A binder for this site on subtilase cytotoxin subunit B, from Salmonella, has to cover a chemically mixed surface. Aromatic rings on the strands lie beside loops rich in asparagine, serine and threonine, with lysines nearby. Covering the rings shields them from water, but any polar group buried along with them needs a new hydrogen-bond partner. The structures and binding effects described here all come from computation, and experiments might show otherwise.

Target sequence: MKKITSVCALLSLISSFNASAEWTGDYENISYFSHEVISEFHVGQIDGGAYFCIKAVKADGSSSTPLIACSVSNKSVWAPSFKVLLEQARYFYVTEQSVRIYYDHNVWTNQPFVNTFSTNALVGLSSCSSAATDCFGPGKPKSESKRDVEQ

Starting binder, 72 residues: SEELYKELEKMTYSELYDWFLEAYKEKMEENGDAPDPDDDEADSYYMVAVDSFMRQFATKEEVVEGIVEFLQ

Co-folded model of the target and the binder:
């Protein structure tokens, strides 16, 4: 009885310790492409909930495999952001401006949805200045720690 | 190979994606086609390539066949 109670208390403490919110800036789990243009936009319904997908290509017109990512209003931990992402993605699709696109990979598994679109969940969008090498928003740390920059 | 095919066909689509992502990175490094490892978008090049590769096939079985052929 005592030892079982102690183990339960420890497990409860460990569980509460791990309650991190999902967020776009978790660069170990969230990937991105910068300086993309949203070239295609689709809105539909799956399992009674709205979804949309984007296809994006490099803003400079260089050849690349297009990024495809989707937001689904009733699936995954990303569902609460659906309406905000829809509004912002539509805006950037219309303006054709340079953006950074954040996505979580290997999220969607349903066929034929995945074959039609992608496994990628859209999780964030940032504008990019044409003059800046970096887009506004959270990013992976640069590998510059091994170089000393003259102060 | 037949042994590789038998191992991969046991996986779910999601497991196969994760497995192939690592194998794809190794293949690109061998071929000299890998993006700069210091590029903060290097992971994205791999993930998009794998997603695009796998979605071109109608069935998981065809995905496995395509992967085995790619890695030869």
């Amino acid at each position: 009885m005592k030892k079982i109670t102690s183990v339960c208390a420890l497990l409860s403490l460990i569980s509460s310790f791990n309650a991190s919110a999902e967020w776009t800036g978790d660069y170990e789990n969230i990937s991105y492409f910068s300086h993309e243009v949203i070239s295609e936009f689709h809105v539909g319904q799956i399992d009674g909930g709205a979804y949309f997908c984007i296809k994006a290509v490099k803003a400079d017109g260089s050849s690349s495999t297009p990024l495809i990512a989707c937001s689904v209003s009733n699936k995954s931990v990303w569902a609460p952001s659906f309406k905000v992402l829809l509004e912002q993605a539509r805006y950037f699709y219309v303006t054709e401006q340079s953006v950074r696109i954040y996505y979580d990979h290997n999220v969607w598994t349903n066929q034929p949805f995945v074959n039609t679109f992608s496994t990628n969940a859209l999780v964030g969008l940032s504008s990019c200045s044409s003059a800046a090498t970096d887009c506004f928003g959270p990013g992976k740390p640069k590998s510059e720690s091994k170089r000393d920059v003259e102060q | 190979s037949e042994e590789l095919y038998k191992e991969l066909e046991k996986m779910t689509y999601s497991e196969l994606y994760d497995w192939f992502l690592e194998a794809y990175k190794e293949k690109m490094e061998e071929n000299g086609d890998a993006p700069d490892p210091d590029d903060d978008e290097a992971d994205s090049y791999y993930m998009v390539a794998v997603d695009s590769f796998m979605r071109q096939f109608a069935t998981k079985e065809e995905v496995v066949e395509g992967i085995v052929e790619f890695l030869q």

The binder meets the target mainly through its second and third helices. On helix 2, S14, Y17 and D18 gather around target N106. Helix 3 runs from target Y32 and F33, past Y103, to the stretch from N115 to T119. Each variant is made from the template, meaning the best design so far, and is compared with it. The starting binder is the first template.

Y17L in helix 2 comes together with F57H in the loop after helix 3, and predicted affinity falls sharply. In the template, binder Y17 lies against target H105 and N106, while the backbone of binder F57 hydrogen-bonds to target N115. The variant cannot be placed reliably on the target, so its contacts are unknown. Losing the tyrosine ring is a plausible cause, but the two substitutions cannot be separated.

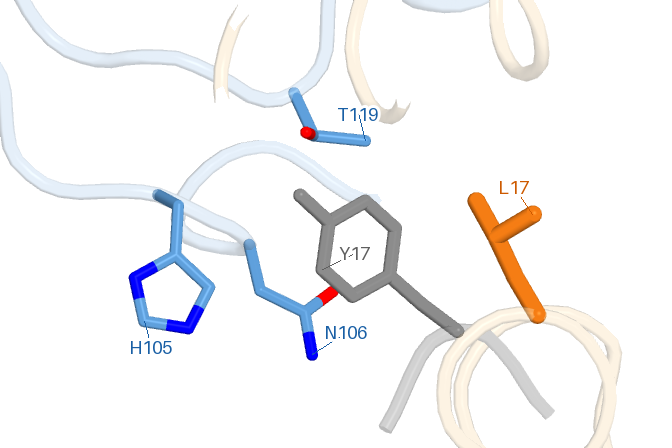
Y17L is overlaid on the template's pose near target H105, N106 and T119, with the old side chain gray, the new one orange and target residues blue. Dashes in these pictures mark polar contacts in a single prediction; a bond that most other predictions lack is treated as absent in the text.

With Y45F in helix 3, the design ranks about the same. The tyrosine rests against target F33, whereas the phenylalanine only grazes it. Neither the hydroxyl nor the closer contact seems to contribute much, and the template keeps Y45.

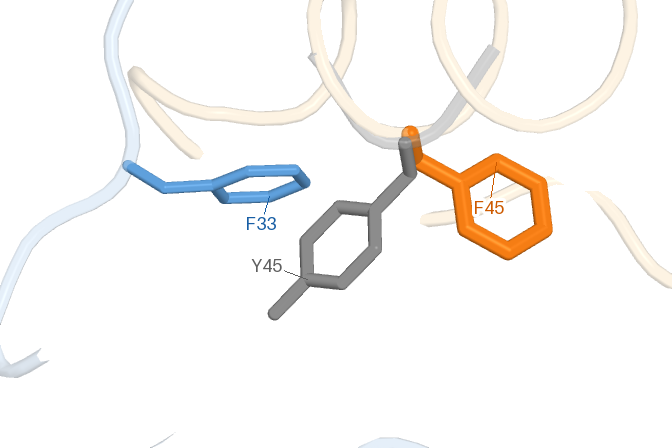
Y45F is shown beside target F33.

S44G and M47F, both in helix 3, improve the modelled interface. Binder S44 hydrogen-bonds to target Y103 and the backbone of Y32, and glycine gives up those bonds, only brushing target F33 and Y103. At binder position 47, phenylalanine keeps methionine's contacts with target Y103 and H105 and also reaches S31. Some contacts disappear elsewhere, including that of binder V48 with target L67. A rigid ring may suit this aromatic patch, or glycine may relieve crowding, but neither is tested alone. Both enter the template.

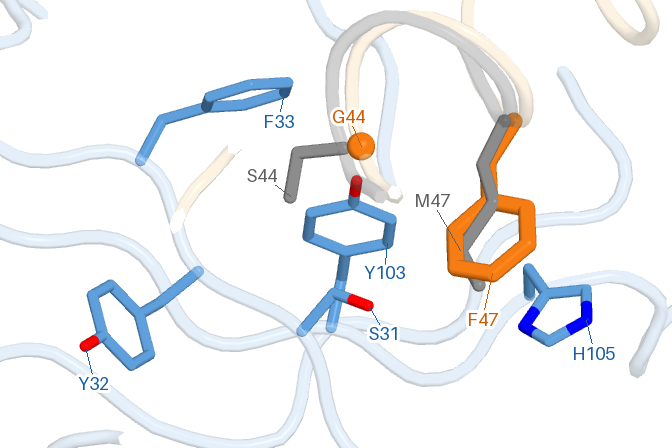
M47F and S44G are shown with target S31, Y32, F33, Y103 and H105.

A variant combining D40Y, D51Y and A58Q ranks far lower. Binder D40, in the loop before helix 3, hydrogen-bonds to target Y32 and touches K140. Within the helix, D51 hydrogen-bonds to target S118 and T119, while binder A58, in the following loop, hardly reaches target N115. No dependable model of the new complex emerges. Bulky rings may not fit where the short carboxylates sit, although the blame cannot be divided from this result.

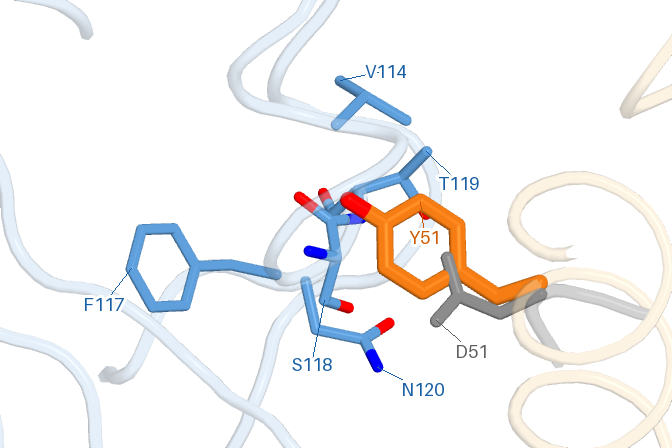
D51Y is overlaid on the template's pose among target V114, F117, S118, T119 and N120.

Predicted affinity rises with V48N, in the middle of helix 3. Valine makes only nonpolar contact with target F33 and T65. Asparagine stays against F33 and adds a hydrogen bond to the T65 backbone. Elsewhere, binder Y13 now meets target T109, and the backbone of binder G44 bonds to target Y103. The amide may help by pairing with the target's main chain, or the gain may come from the way the binder settles overall. N48 is carried forward.

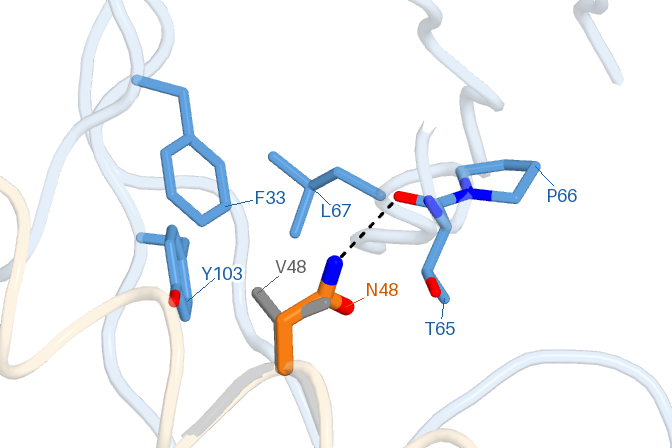
V48N is shown near target F33, T65, P66 and L67, with the old binder laid onto the new pose.

P37W and R55V together leave predicted affinity essentially unchanged. Binder position 37, in the loop before helix 3, makes no lasting target contact with either side chain. In the current template, R55 on helix 3 hydrogen-bonds to the backbone of target P66 and lies along I68 and V114. Valine touches target V114 and S118 instead, and the bond from its own backbone to target N115 survives. The arginine's length and charge therefore look replaceable. Neither substitution is kept.

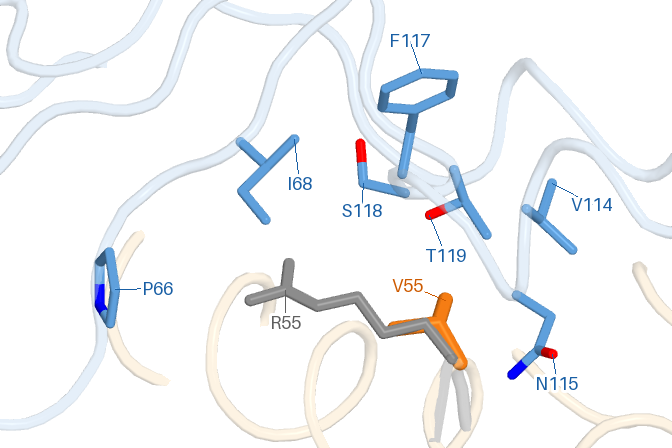
R55V is shown with target P66, I68, V114, N115 and S118.

When E41W and Q56F are placed at opposite ends of helix 3, the modelled interface deteriorates severely. Binder E41 lies against target Y32 and F33 and hydrogen-bonds to both the side chain and backbone of S34, whereas binder Q56 only skims target N115. The variant's position on the target is too uncertain to read. Tryptophan cannot accept hydrogen bonds as a carboxylate does, which makes E41W a suspect, though Q56F may contribute.

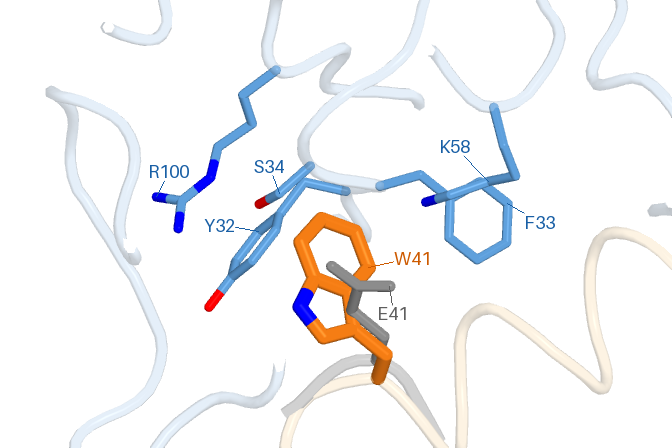
E41W is overlaid on the template's pose beside target Y32, F33, S34 and K58.

R55N on its own ranks lower. Asparagine touches target N115 and bonds to the F117 backbone, but loses arginine's contacts with target P66, I68 and V114, along with the main-chain bond to N115. Binder Y13 also leaves target T109, and binder F47 leaves target S31. Since the valine variant holds its rank, lost charge is an unlikely explanation. The V114 contact and the bond to N115, both of which valine preserves, may matter more.

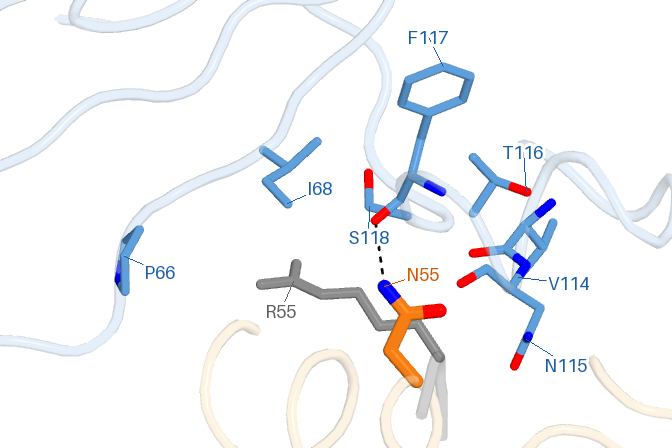
R55N is shown among target P66, I68, V114, N115 and F117.

The helix 2 substitution Y17D makes predicted affinity fall steeply. Tyrosine spans target H105, N106 and T119 in this template. Aspartate still touches the first two and even hydrogen-bonds to H105, but it no longer reaches T119, and binder Y13 loses target T109. The new bond apparently cannot repay the loss of a broad ring and the cost of drawing a charge out of water.

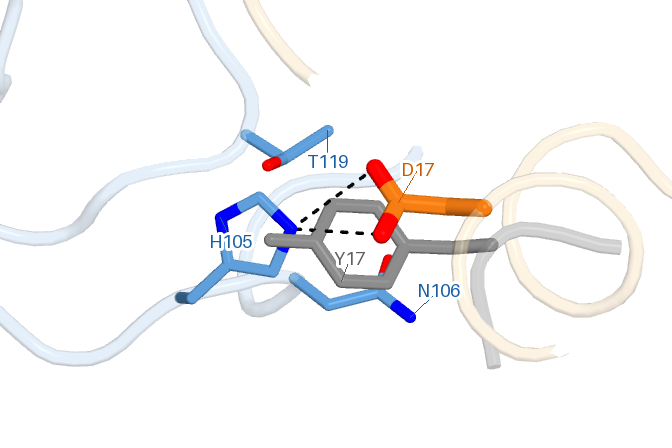
Y17D is shown with target H105, N106 and T119.

Pairing D18N in helix 2 with G44N in helix 3 causes the modelled interface to deteriorate. Binder residue 18 hydrogen-bonds to target N106 as either acid or amide. At position 44, the backbone bond to target Y103 gives way to contacts with S31 and F33 and hydrogen bonds to S31 and the Y32 backbone. These added contacts do not explain the decline. Crowding at position 44 and the lost charge at position 18 are both possibilities.

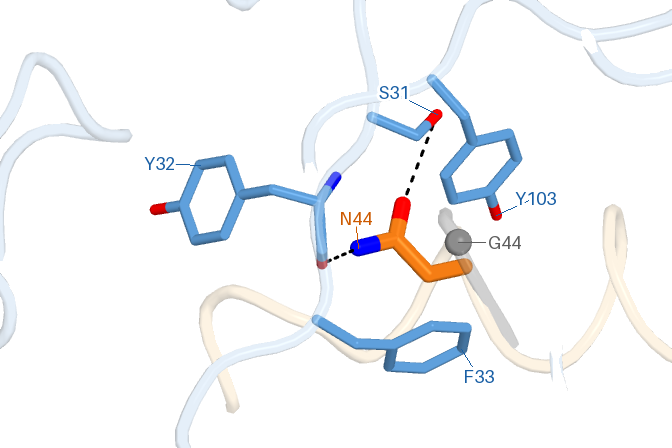
G44N is shown beside target S31, Y32, F33 and Y103.

D38W, in the loop before helix 3, makes no appreciable difference to the ranking. Aspartate has no persistent partner on the target, and tryptophan reaches target S145. A large ring touching a small polar residue at the rim probably buries little useful surface. The template retains D38.

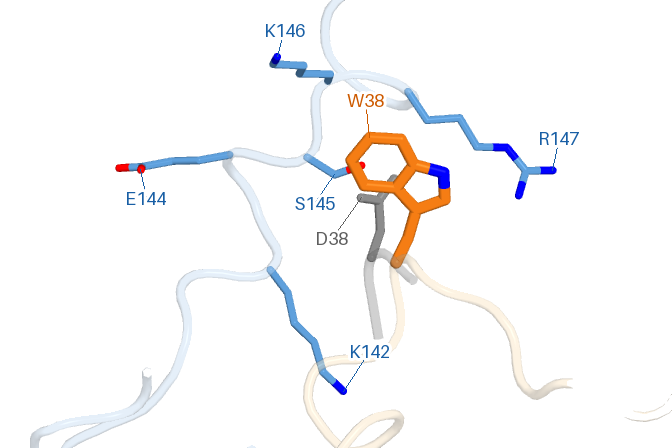
D38W is shown near target K142, E144, S145, K146 and R147.

With Y45E, R55T and A58L together, the design ranks higher. Glutamate at binder position 45 keeps the contact with target F33. Threonine at 55 sits against target V114 and S118 and retains the backbone bond to N115, much as the similarly branched valine does. Where alanine at 58 scarcely meets the target, leucine lies against target P112 and N115, and its backbone bonds to Q111. Binder F57 loses its backbone bond to target N115. The leucine's added packing is an attractive explanation, but no variant isolates it. All three substitutions join the template.

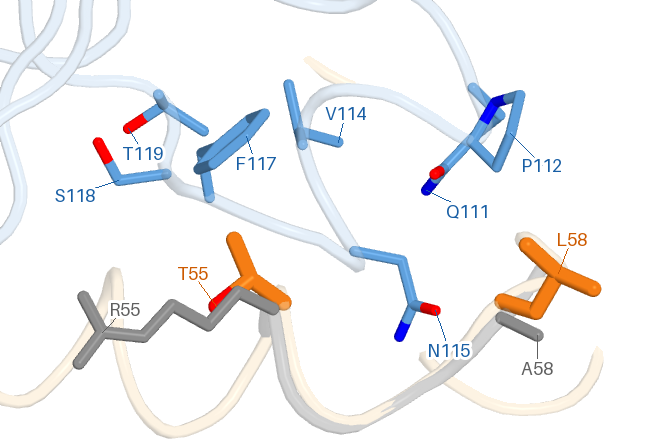
R55T and A58L are shown with target Q111, P112, V114, N115 and S118.

D40I, E41D and T55G bring a large fall in predicted affinity. Isoleucine at 40 still touches target Y32 and K140, but cannot make aspartate's hydrogen bond to Y32 or its salt bridge with target K142. The shorter acid at 41 pairs with target K58 and gives up the bonds to S34. Glycine at 55 keeps the backbone bond to target N115 but has no side chain to set against V114 and S118. Nearby, binder L58 loses target Q111 and P112. Losses at both ends of helix 3 seem to outweigh the contacts gained elsewhere, and no single substitution can be blamed.

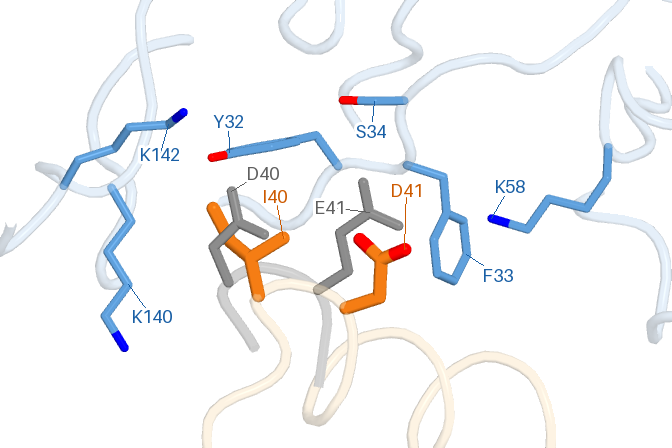
E41D and D40I are shown with target Y32, F33, S34, K58, K140 and K142.

The modelled interface is about as good with E45N and F47I as without them. Asparagine at binder position 45 touches target F33, as tyrosine and glutamate do. Isoleucine at 47 keeps target H105 but loses Y103. Other contacts shift, with binder Y17 and D51 gaining packing against target T119 and binder Y13 leaving target V114. These exchanges may cancel, and a ring at 47 does not appear essential. The template is unchanged.

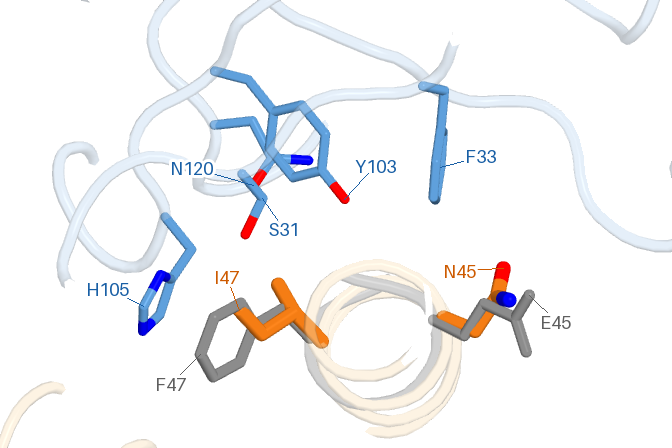
F47I and E45N are shown near target S31, F33, Y103 and H105.

E41W, this time alone, ranks lower. Tryptophan retains only the contact with target F33, losing Y32 and the hydrogen bonds to S34. Its neighbours suffer too, as binder D40 parts from target K140 and binder E45 from target F33. Despite the rings nearby, this spot seems to favor a hydrogen-bond acceptor that can reach S34 over extra aromatic surface.

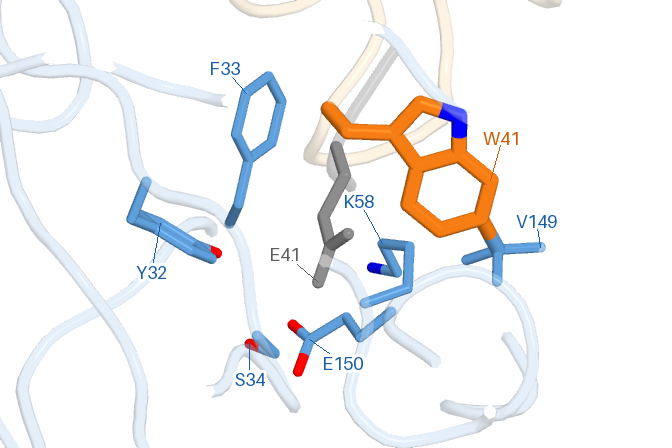
E41W is shown with target Y32, F33, S34 and K58.

Predicted affinity holds steady with S14H in helix 2. Serine already hydrogen-bonds to target N106 through its side chain and backbone. Histidine does likewise, adds a bond to the N106 backbone, and rests against target N106 and T109. The contacts do not reveal why these additions bring no gain, and S14 stays.

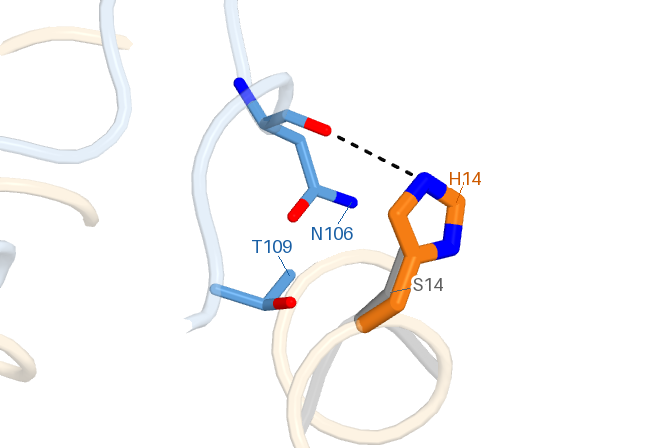
S14H is shown beside target N106 and T109.

The N48L variant ranks roughly level with the template. Binder N48 by now touches target F33 and L67 and hydrogen-bonds to the backbones of T65 and P66. Leucine makes no such bonds, but fits against target F33, T65 and L67. Nonpolar packing can apparently stand in for the amide's bonds, so asparagine's earlier advantage over valine may owe something to reach or shape as well. The template keeps N48.

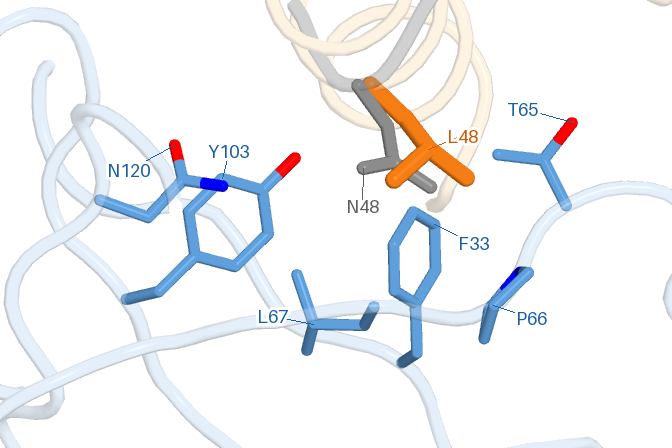
N48L is shown among target F33, T65, P66 and L67.

With D51Y as the only substitution, the modelled interface deteriorates greatly. Aspartate sits against target S118 and hydrogen-bonds to the side chain and backbone of T119. Tyrosine keeps the S118 contact but bonds to the backbone of target F117 instead, and the binder shifts on the target. Binder T55 loses target N115 and S118, and binder Y13 loses target T109. The ring is probably too large for a niche that suits a short acceptor. This substitution could also account for much of the decline seen when it accompanies D40Y and A58Q.

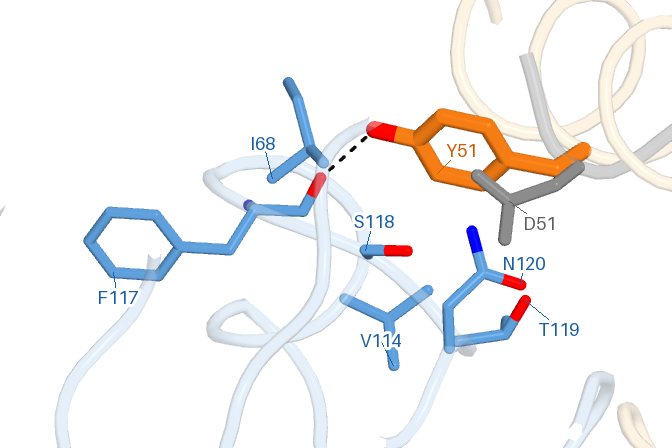
D51Y is shown with target V114, F117, S118, T119 and N120.

Y13Q, E41Y and D51L in combination rank far lower. In the template, Y13 on helix 2 covers target T109 and V114, while binder E41 and D51 hydrogen-bond to target S34 and T119, respectively. The prediction gives no trustworthy arrangement for the variant. Removing both carboxylates is a likely cause, given the single substitutions at those positions, and the effect of Y13Q remains unknown.

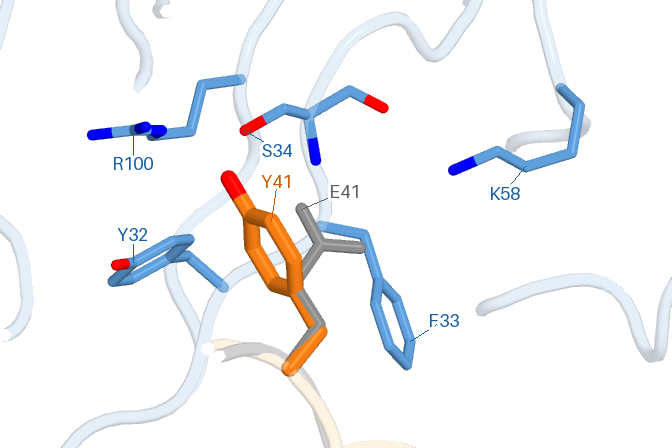
E41Y is overlaid on the template's pose near target Y32, F33, S34 and K58.

The best design overall carries S44G, Y45E, M47F, V48N, R55T and A58L. It ranks far higher than the starting binder, and its interface is predicted with confidence.

Final binder: SEELYKELEKMTYSELYDWFLEAYKEKMEENGDAPDPDDDEADGEYFNAVDSFMTQFLTKEEVVEGIVEFLQ

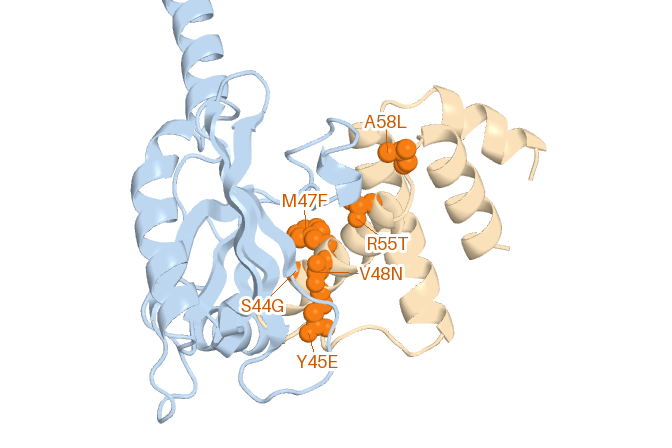
The whole final complex is shown with the target pale blue, the binder pale orange and the side chains that differ from the start as orange spheres.

The predictions favor a binder that keeps two acids on helix 3 and a ring on helix 2. Glutamate at binder position 41 reaches target S34, aspartate at 51 bonds to target T119, and tyrosine at 17 covers target H105 and N106. The single substitution tried at each of these positions lowers predicted affinity. Around them, the model has binder S14 and D18 bonding to target N106, and binder D40 and D43 pairing with target K142 and K140, though their individual value is less clear.

Along the rest of helix 3, the higher-ranking designs have glycine at 44 together with a sizeable hydrophobic residue at 47, and asparagine or leucine at 48. At 55 they have a side chain, such as threonine, that touches target V114 while the backbone bonds to N115. Leucine at binder position 58 extends the modelled interface to target Q111 and P112. Binder position 45 tolerates varied side chains, and added bulk at 14, 37 or 38 brings no evident gain. The predictions argue against large rings at 41 or 51, aspartate at 17 and asparagine at 55, and against counting on a new hydrogen bond when it comes at the expense of existing contacts.